# Shaping a minibinder against a Pseudoalteromonas antitoxin protein

The target was an antitoxin Xre/MbcA/ParS-like toxin-binding domain-containing protein from Pseudoalteromonas.

Target sequence: MVYTTDNYFINIISNGQLISSSNPLAEIDVIHFGIDIKSTEQLMSVLGWDIQNFAQAIGTNVKTLGLYKKESRRLSITLSENAIELAKIASICMAYFKSKEYWNIWLDNPNSQFDNKAPRAFIGLIKGRELIYKTVQSLNLNKP

Starting binder: HLSPEDRALLELGKKVLAKIREEIRKGGDIPPSEVLDNMASGLSEAQRERARELLFAAHEELRRQ

This is the structural model for those sequences.
Amino acid sequence: MVYTTDNYFINIISNGQLISSSNPLAEIDVIHFGIDIKSTEQLMSVLGWDIQNFAQAIGTNVKTLGLYKKESRRLSITLSENAIELAKIASICMAYFKSKEYWNIWLDNPNSQFDNKAPRAFIGLIKGRELIYKTVQSLNLNKP
Amino acid sequence: HLSPEDRALLELGKKVLAKIREEIRKGGDIPPSEVLDNMASGLSEAQRERARELLFAAHEELRRQ
Repeated sequence: MVYTTDNYFINIISNGQLISSSNPLAEIDVIHFGIDIKSTEQLMSVLGWDIQNFAQAIGTNVKTLGLYKKESRRLSITLSENAIELAKIASICMAYFKSKEYWNIWLDNPNSQFDNKAPRAFIGLIKGRELIYKTVQSLNLNKP
Repeated sequence: HLSPEDRALLELGKKVLAKIREEIRKGGDIPPSEVLDNMASGLSEAQRERARELLFAAHEELRRQ
């Protein structure tokens, strides 16, 4: 059985409410309540991402995130779910890349496994996150 | 102004970044951190850390373009 012990990203996005071993009902409760903007800003900071990259990764745009911030609103259910899924992908990728900077280099550079495009172009889609997960998991299994 | 040592480490950092990008392009399985280690034999830990900082800065410059 392979599992991550890295709670860092999931704990940040959930404002301390979740860890990697949290049961699905606890995760569902956090999603229904909504992720707060401060937690998203903390996740952006530890990932080294600007707001454009973060917005695209959770399936929205800078204007929409700006409105949530201006109105001090918690994210919608859909955006909250995507933010949690992003934190899970970050945990898996950081186990391989060891740093935000190496992960960002990998995300930003054309890759033959991603149609010769940067993997970042796909991270906002469910199928894109699945491909990133499978690719990085395969890299982890092939490490000497 | 960069010191002569920093200029040499910047040049190394750029070469490491270019190699990392090539490995990524071909779908290679060498972790990026290992590329630096392979190309920095003989450097002190402080020199390696500086080269790492410089390669990250070079990436950020390319990303902004």

All structures and effects of sequence changes were computed predictions, not measurements.

## Helix 1 and its neighbours

The first trial was R25Y/H59L. The binder's R25 made backbone hydrogen bonds with target S112, while H59 lay against target I105 and hydrogen-bonded to D108. Carrying both substitutions, the binder was predicted to be greatly impaired. Y25 kept the backbone bonds and added contacts with target P110, N111 and N116, but L59 lost D108, and binder F56 left I105. The losses on helix 3 may have outweighed the gains.

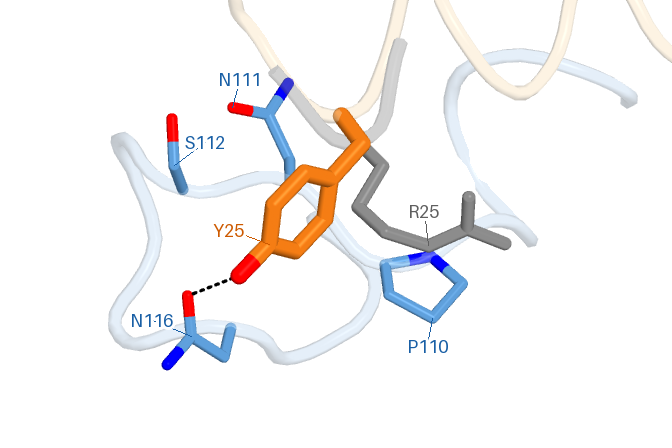
R25Y, with the old side chain in gray, the new one in orange, and target P110, N111, S112 and N116 in blue. Dashes in these pictures mark polar contacts in a single prediction; the text goes by what most predictions agree on, which may be fewer bonds.

Next came I24A/P31Y. The binder's I24 nestled among target I105, W106, N109 and N111, and its loop residue P31 rested on target Y96. This form was expected to grip much less tightly. It could not be placed reliably on the target, perhaps because alanine left a gap or tyrosine disturbed the loop.

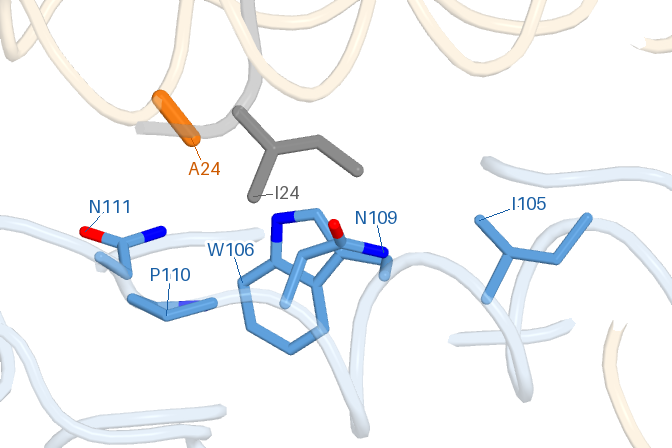
I24A beside target I105, W106, N109, P110 and N111.

I20V/K26Y changed two fringe residues: I20 grazed target Y102 and I105, and K26 grazed target S112. Predicted affinity decreased. Both replacements stayed peripheral. Helix 2 gained contacts with target Y96 and K98, but binder D29 lost its backbone hydrogen bond to Y96, a possible source of the decline.

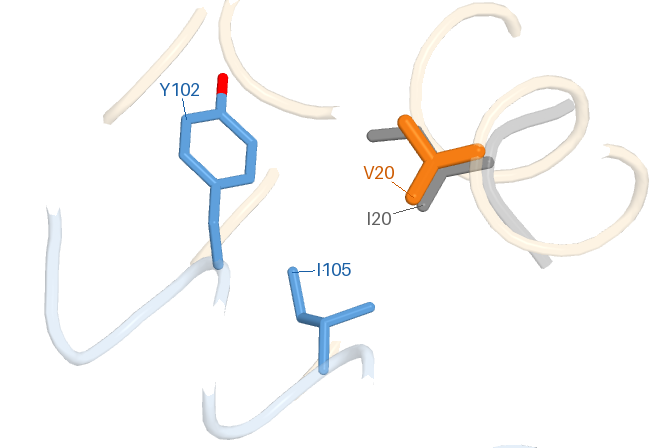
I20V near target Y102 and I105.

R21S shortened an arginine that lay against target N109 and hydrogen-bonded to it. With this substitution, the binder was predicted to bind far worse. No dependable binding geometry emerged, suggesting that serine was too short to do the arginine's job.

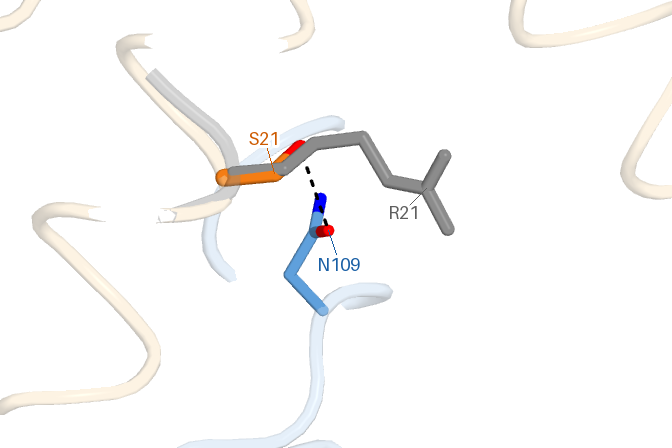
R21S beside target N109.

R21Q replaced the same partner of target N109 with glutamine. The prediction was reduced binding. Q21 kept both the packing and the hydrogen bond, which may explain why it cost less than serine. Nearby contacts shifted, however: binder R25 lost a hydrogen bond to target S112, and binder P31 left Y96. The starting sequence remained the working design.

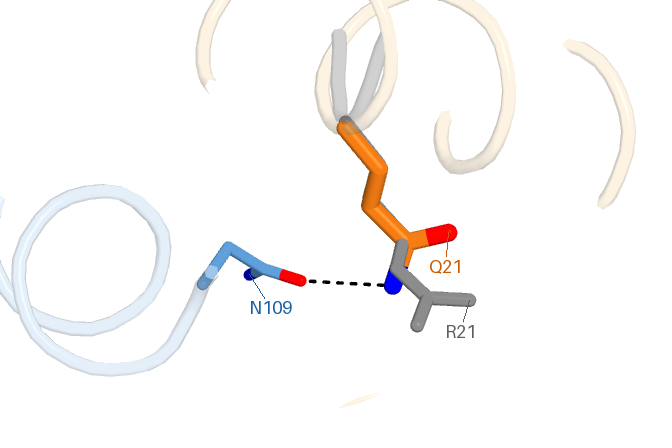
R21Q beside target N109.

## Helix 3

F56M/R63E altered F56, which sat against target E101, Y102 and I105, and R63, which formed a salt bridge with target D50 and touched D108. The variant was modelled as binding much worse. Its placement was uncertain. Losing the aromatic ring and bringing a negative charge near two aspartates were both plausible causes.

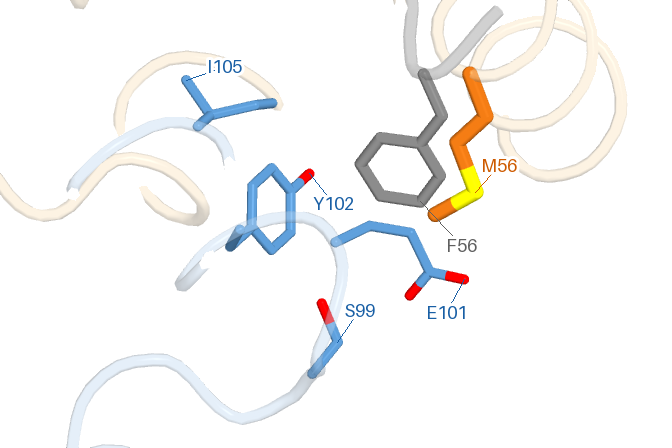
F56M laid onto the earlier design's pose, with target S99, E101, Y102 and I105.

R52E reversed the charge of a residue that only brushed target Y102. Carrying it, the binder showed improved predicted binding. E52 settled against Y102 and formed a hydrogen bond, probably because a carboxylate is a good acceptor for a tyrosine hydroxyl. This became the working design.

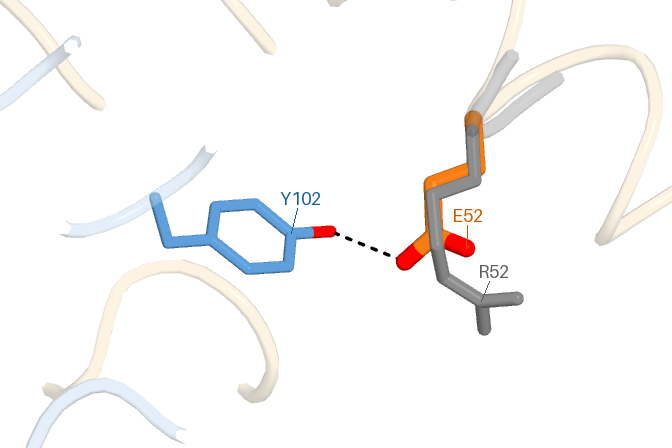
R52E beside target Y102.

F56Y/R63P returned to F56, still against target E101, Y102 and I105, and R63, now only skimming target D50 and D108. This form was predicted to grip far less tightly and was dropped. With no reliable complex to inspect, the cause stayed open: the added hydroxyl may have fitted poorly, or proline may have disrupted the end of the helix.

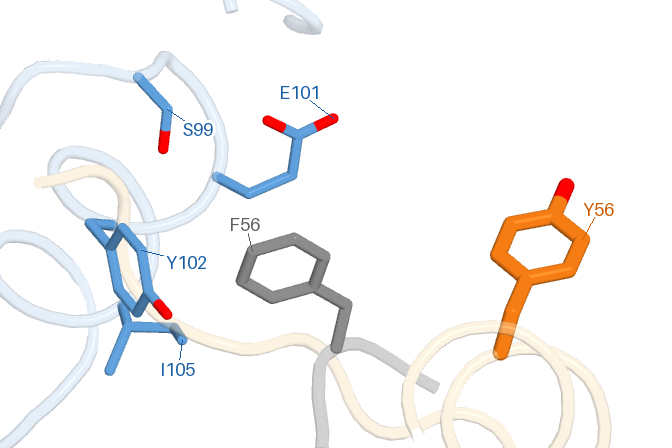
F56Y laid onto the earlier design's pose, with target S99, E101, Y102 and I105.

## The loop and the surroundings of target Y102

D29A/I30T changed the binder's loop, where D29 made a backbone hydrogen bond to target Y96 and I30 hardly reached it. Computed affinity increased. A29 kept that bond, which needs no particular side chain, and rested on target L139 and N142, while T30 met P144. A methyl group probably suited the leucine better than a charge did, though neither substitution was tested alone. Both joined the working design.

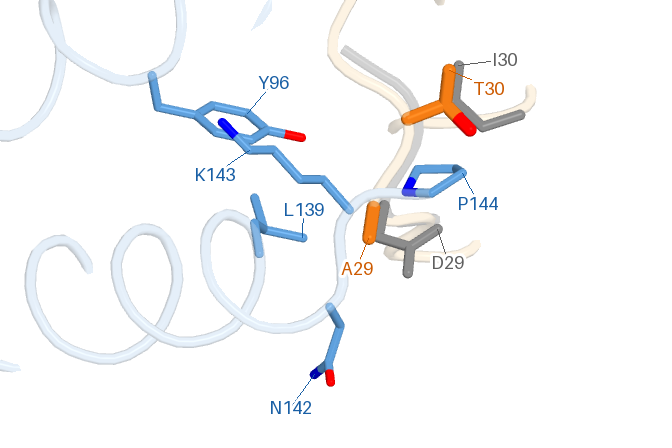
D29A/I30T with target Y96, L139, N142, K143 and P144.

L36I/E52M replaced two neighbours of target Y102: L36, in faint contact from helix 2, and the hydrogen-bonded E52. With these substitutions, the binder was expected to bind much worse. Neither new residue held a steady target contact, and binder P31 came away from target Y96 and K143. Losing the glutamate's hydrogen bond likely contributed.

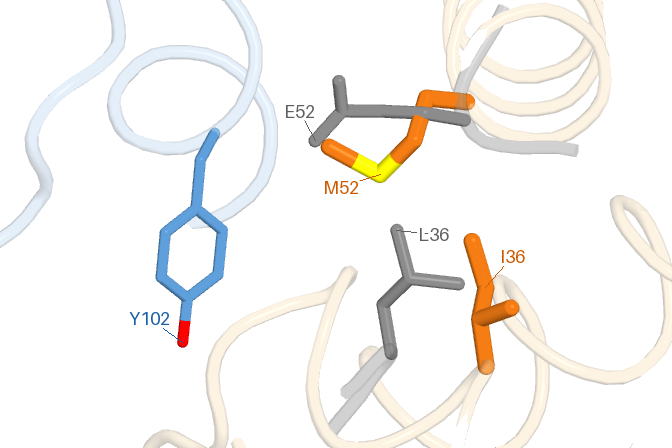
L36I/E52M near target Y102.

E52F changed only the glutamate bonded to target Y102. The prediction was sharply reduced binding. F52 lay against target E101 and Y102 without a hydrogen bond, and binder F56 lost its contact with Y102. Together with arginine and methionine, this suggested that position 52 benefited from a good hydrogen-bond acceptor more than from bulk.

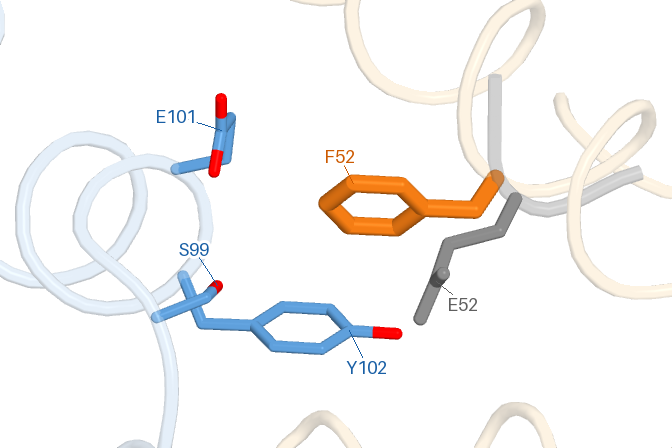
E52F with target S99, E101 and Y102.

T30E replaced the threonine resting on target P144. The variant was predicted to bind far worse. E30 made a backbone hydrogen bond to target Y102 instead, while binder A29 and P31 both lost their hold on Y96. The longer, charged side chain apparently drew the loop into a poorer arrangement. The working design kept T30, L36 and E52.

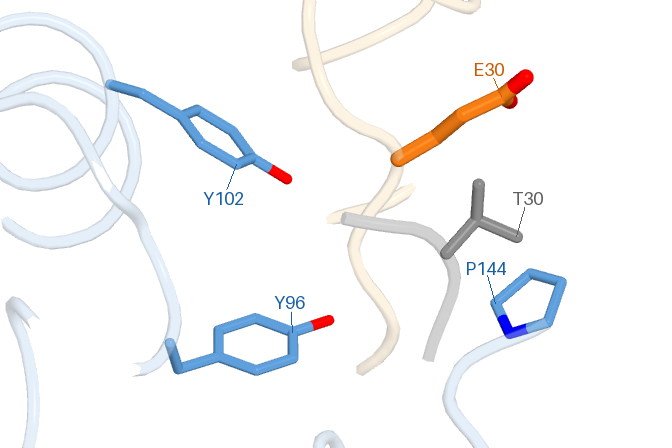
T30E with target Y96, Y102 and P144.

## Helix 2 and the end of helix 1

In S33Y/E34A, the original S33 touched target Y102, and E34 had no lasting target contact. Carrying the pair, the binder improved in predicted binding. Y33 spread across target F97, K98 and Y102, while A34 stayed clear of the interface. A broad ring on this aromatic patch was the likelier explanation, although removing the charge at 34 could also have mattered. Both substitutions were carried forward.

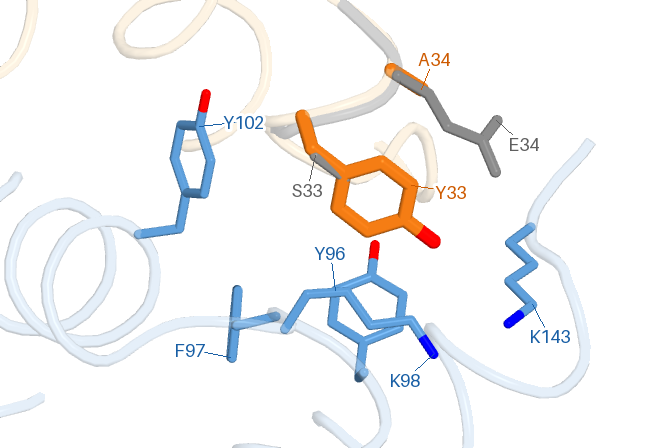
S33Y/E34A with target Y96, F97, K98, Y102 and K143.

I24M/G27V changed the isoleucine seated among target I105, W106, N109 and N111, and a loop glycine that skimmed target N111, S112, Q113 and L139. This form's modelled grip was much weaker. M24 kept only W106 and N109, and binder R25 lost its backbone bonds to S112. Methionine may have fitted less snugly than branched isoleucine, or valine may have strained the turn.

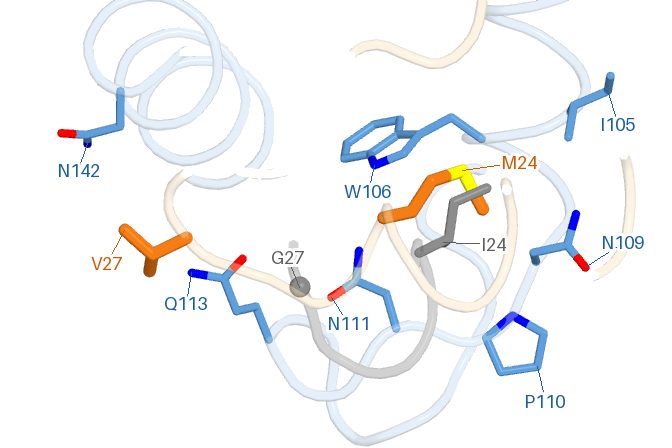
I24M/G27V with target I105, W106, N109, N111, Q113 and N142.

L36Q/L55S put polar residues in place of two leucines. Both lightly touched target Y102, and L55, on helix 3, also grazed I105. Predicted affinity fell steeply. Q36 stayed marginal and S55 lost steady contact, while binder L17 left target I105, R21 lost its hydrogen bond to N109, and Y33 left F97. Such scattered losses suggested that one or both leucines helped hold the binder's helices in place.

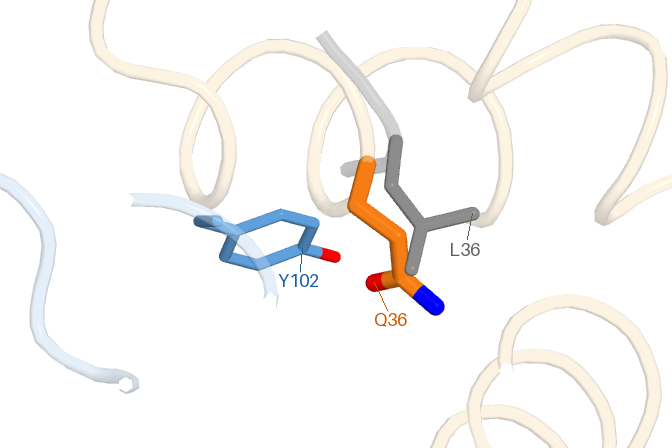
L36Q near target Y102.

I20A/G27R replaced I20, at the edge of target Y102 and I105, and the glycine skimming target N111 to Q113 and L139. With these substitutions, much worse binding was predicted. A20 had no steady contact and R27 only brushed Q113. Binder G28 gained backbone hydrogen bonds to target W106 and N111, but binder L17 and I24 both left I105, hinting that helix 1 had shifted.

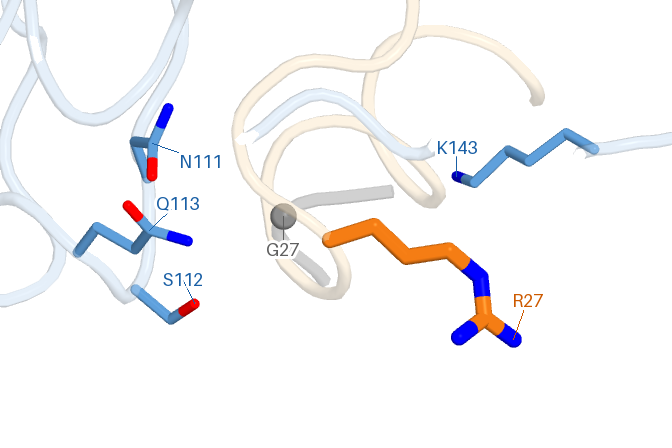
G27R with target N111, S112, Q113 and K143.

## The whole interface

The best design carried D29A/I30T/S33Y/E34A/R52E. It was predicted to bind far better than the start, with a confidently modelled interface.

Final binder: HLSPEDRALLELGKKVLAKIREEIRKGGATPPYAVLDNMASGLSEAQRERAEELLFAAHEELRRQ

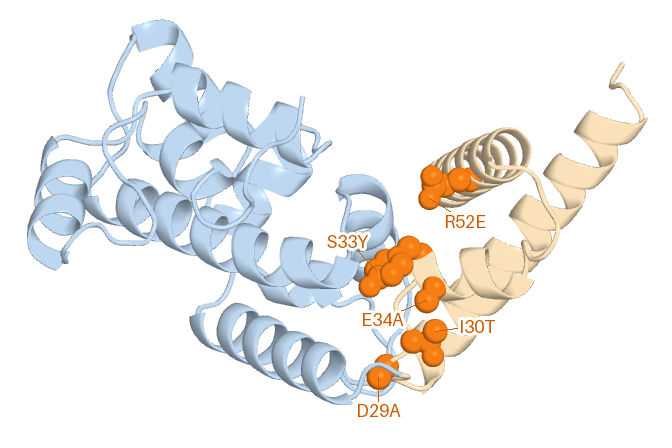
The final complex, with the target in pale blue, the binder in pale orange and side chains that differ from the start as orange spheres.

The predictions favored a binder that covered the target's Y102, I105 and W106 with hydrophobic side chains: L17, branched I24, P32 and aromatic F56. Around these they favored polar partners, with a long arginine at 21 for target N109 and glutamate at 52 for Y102. The best design also kept H59 bonded to target D108 and the backbone of R25 bonded to S112.

In the loop, the preferred combination was small A29 and T30, with P31 on target Y96. Tyrosine at 33, tested only together with A34, reached target F97 and K98.

The predictions disfavored shortening R21, placing glutamate at 30 and making position 52 hydrophobic. Paired substitutions also argued for caution at binder I20, G27, L36 and L55, which scarcely met the target but may have positioned the residues that did. Several variants gained new contacts while losing established ones and were predicted to bind worse, whereas the accepted substitutions added to a largely intact interface.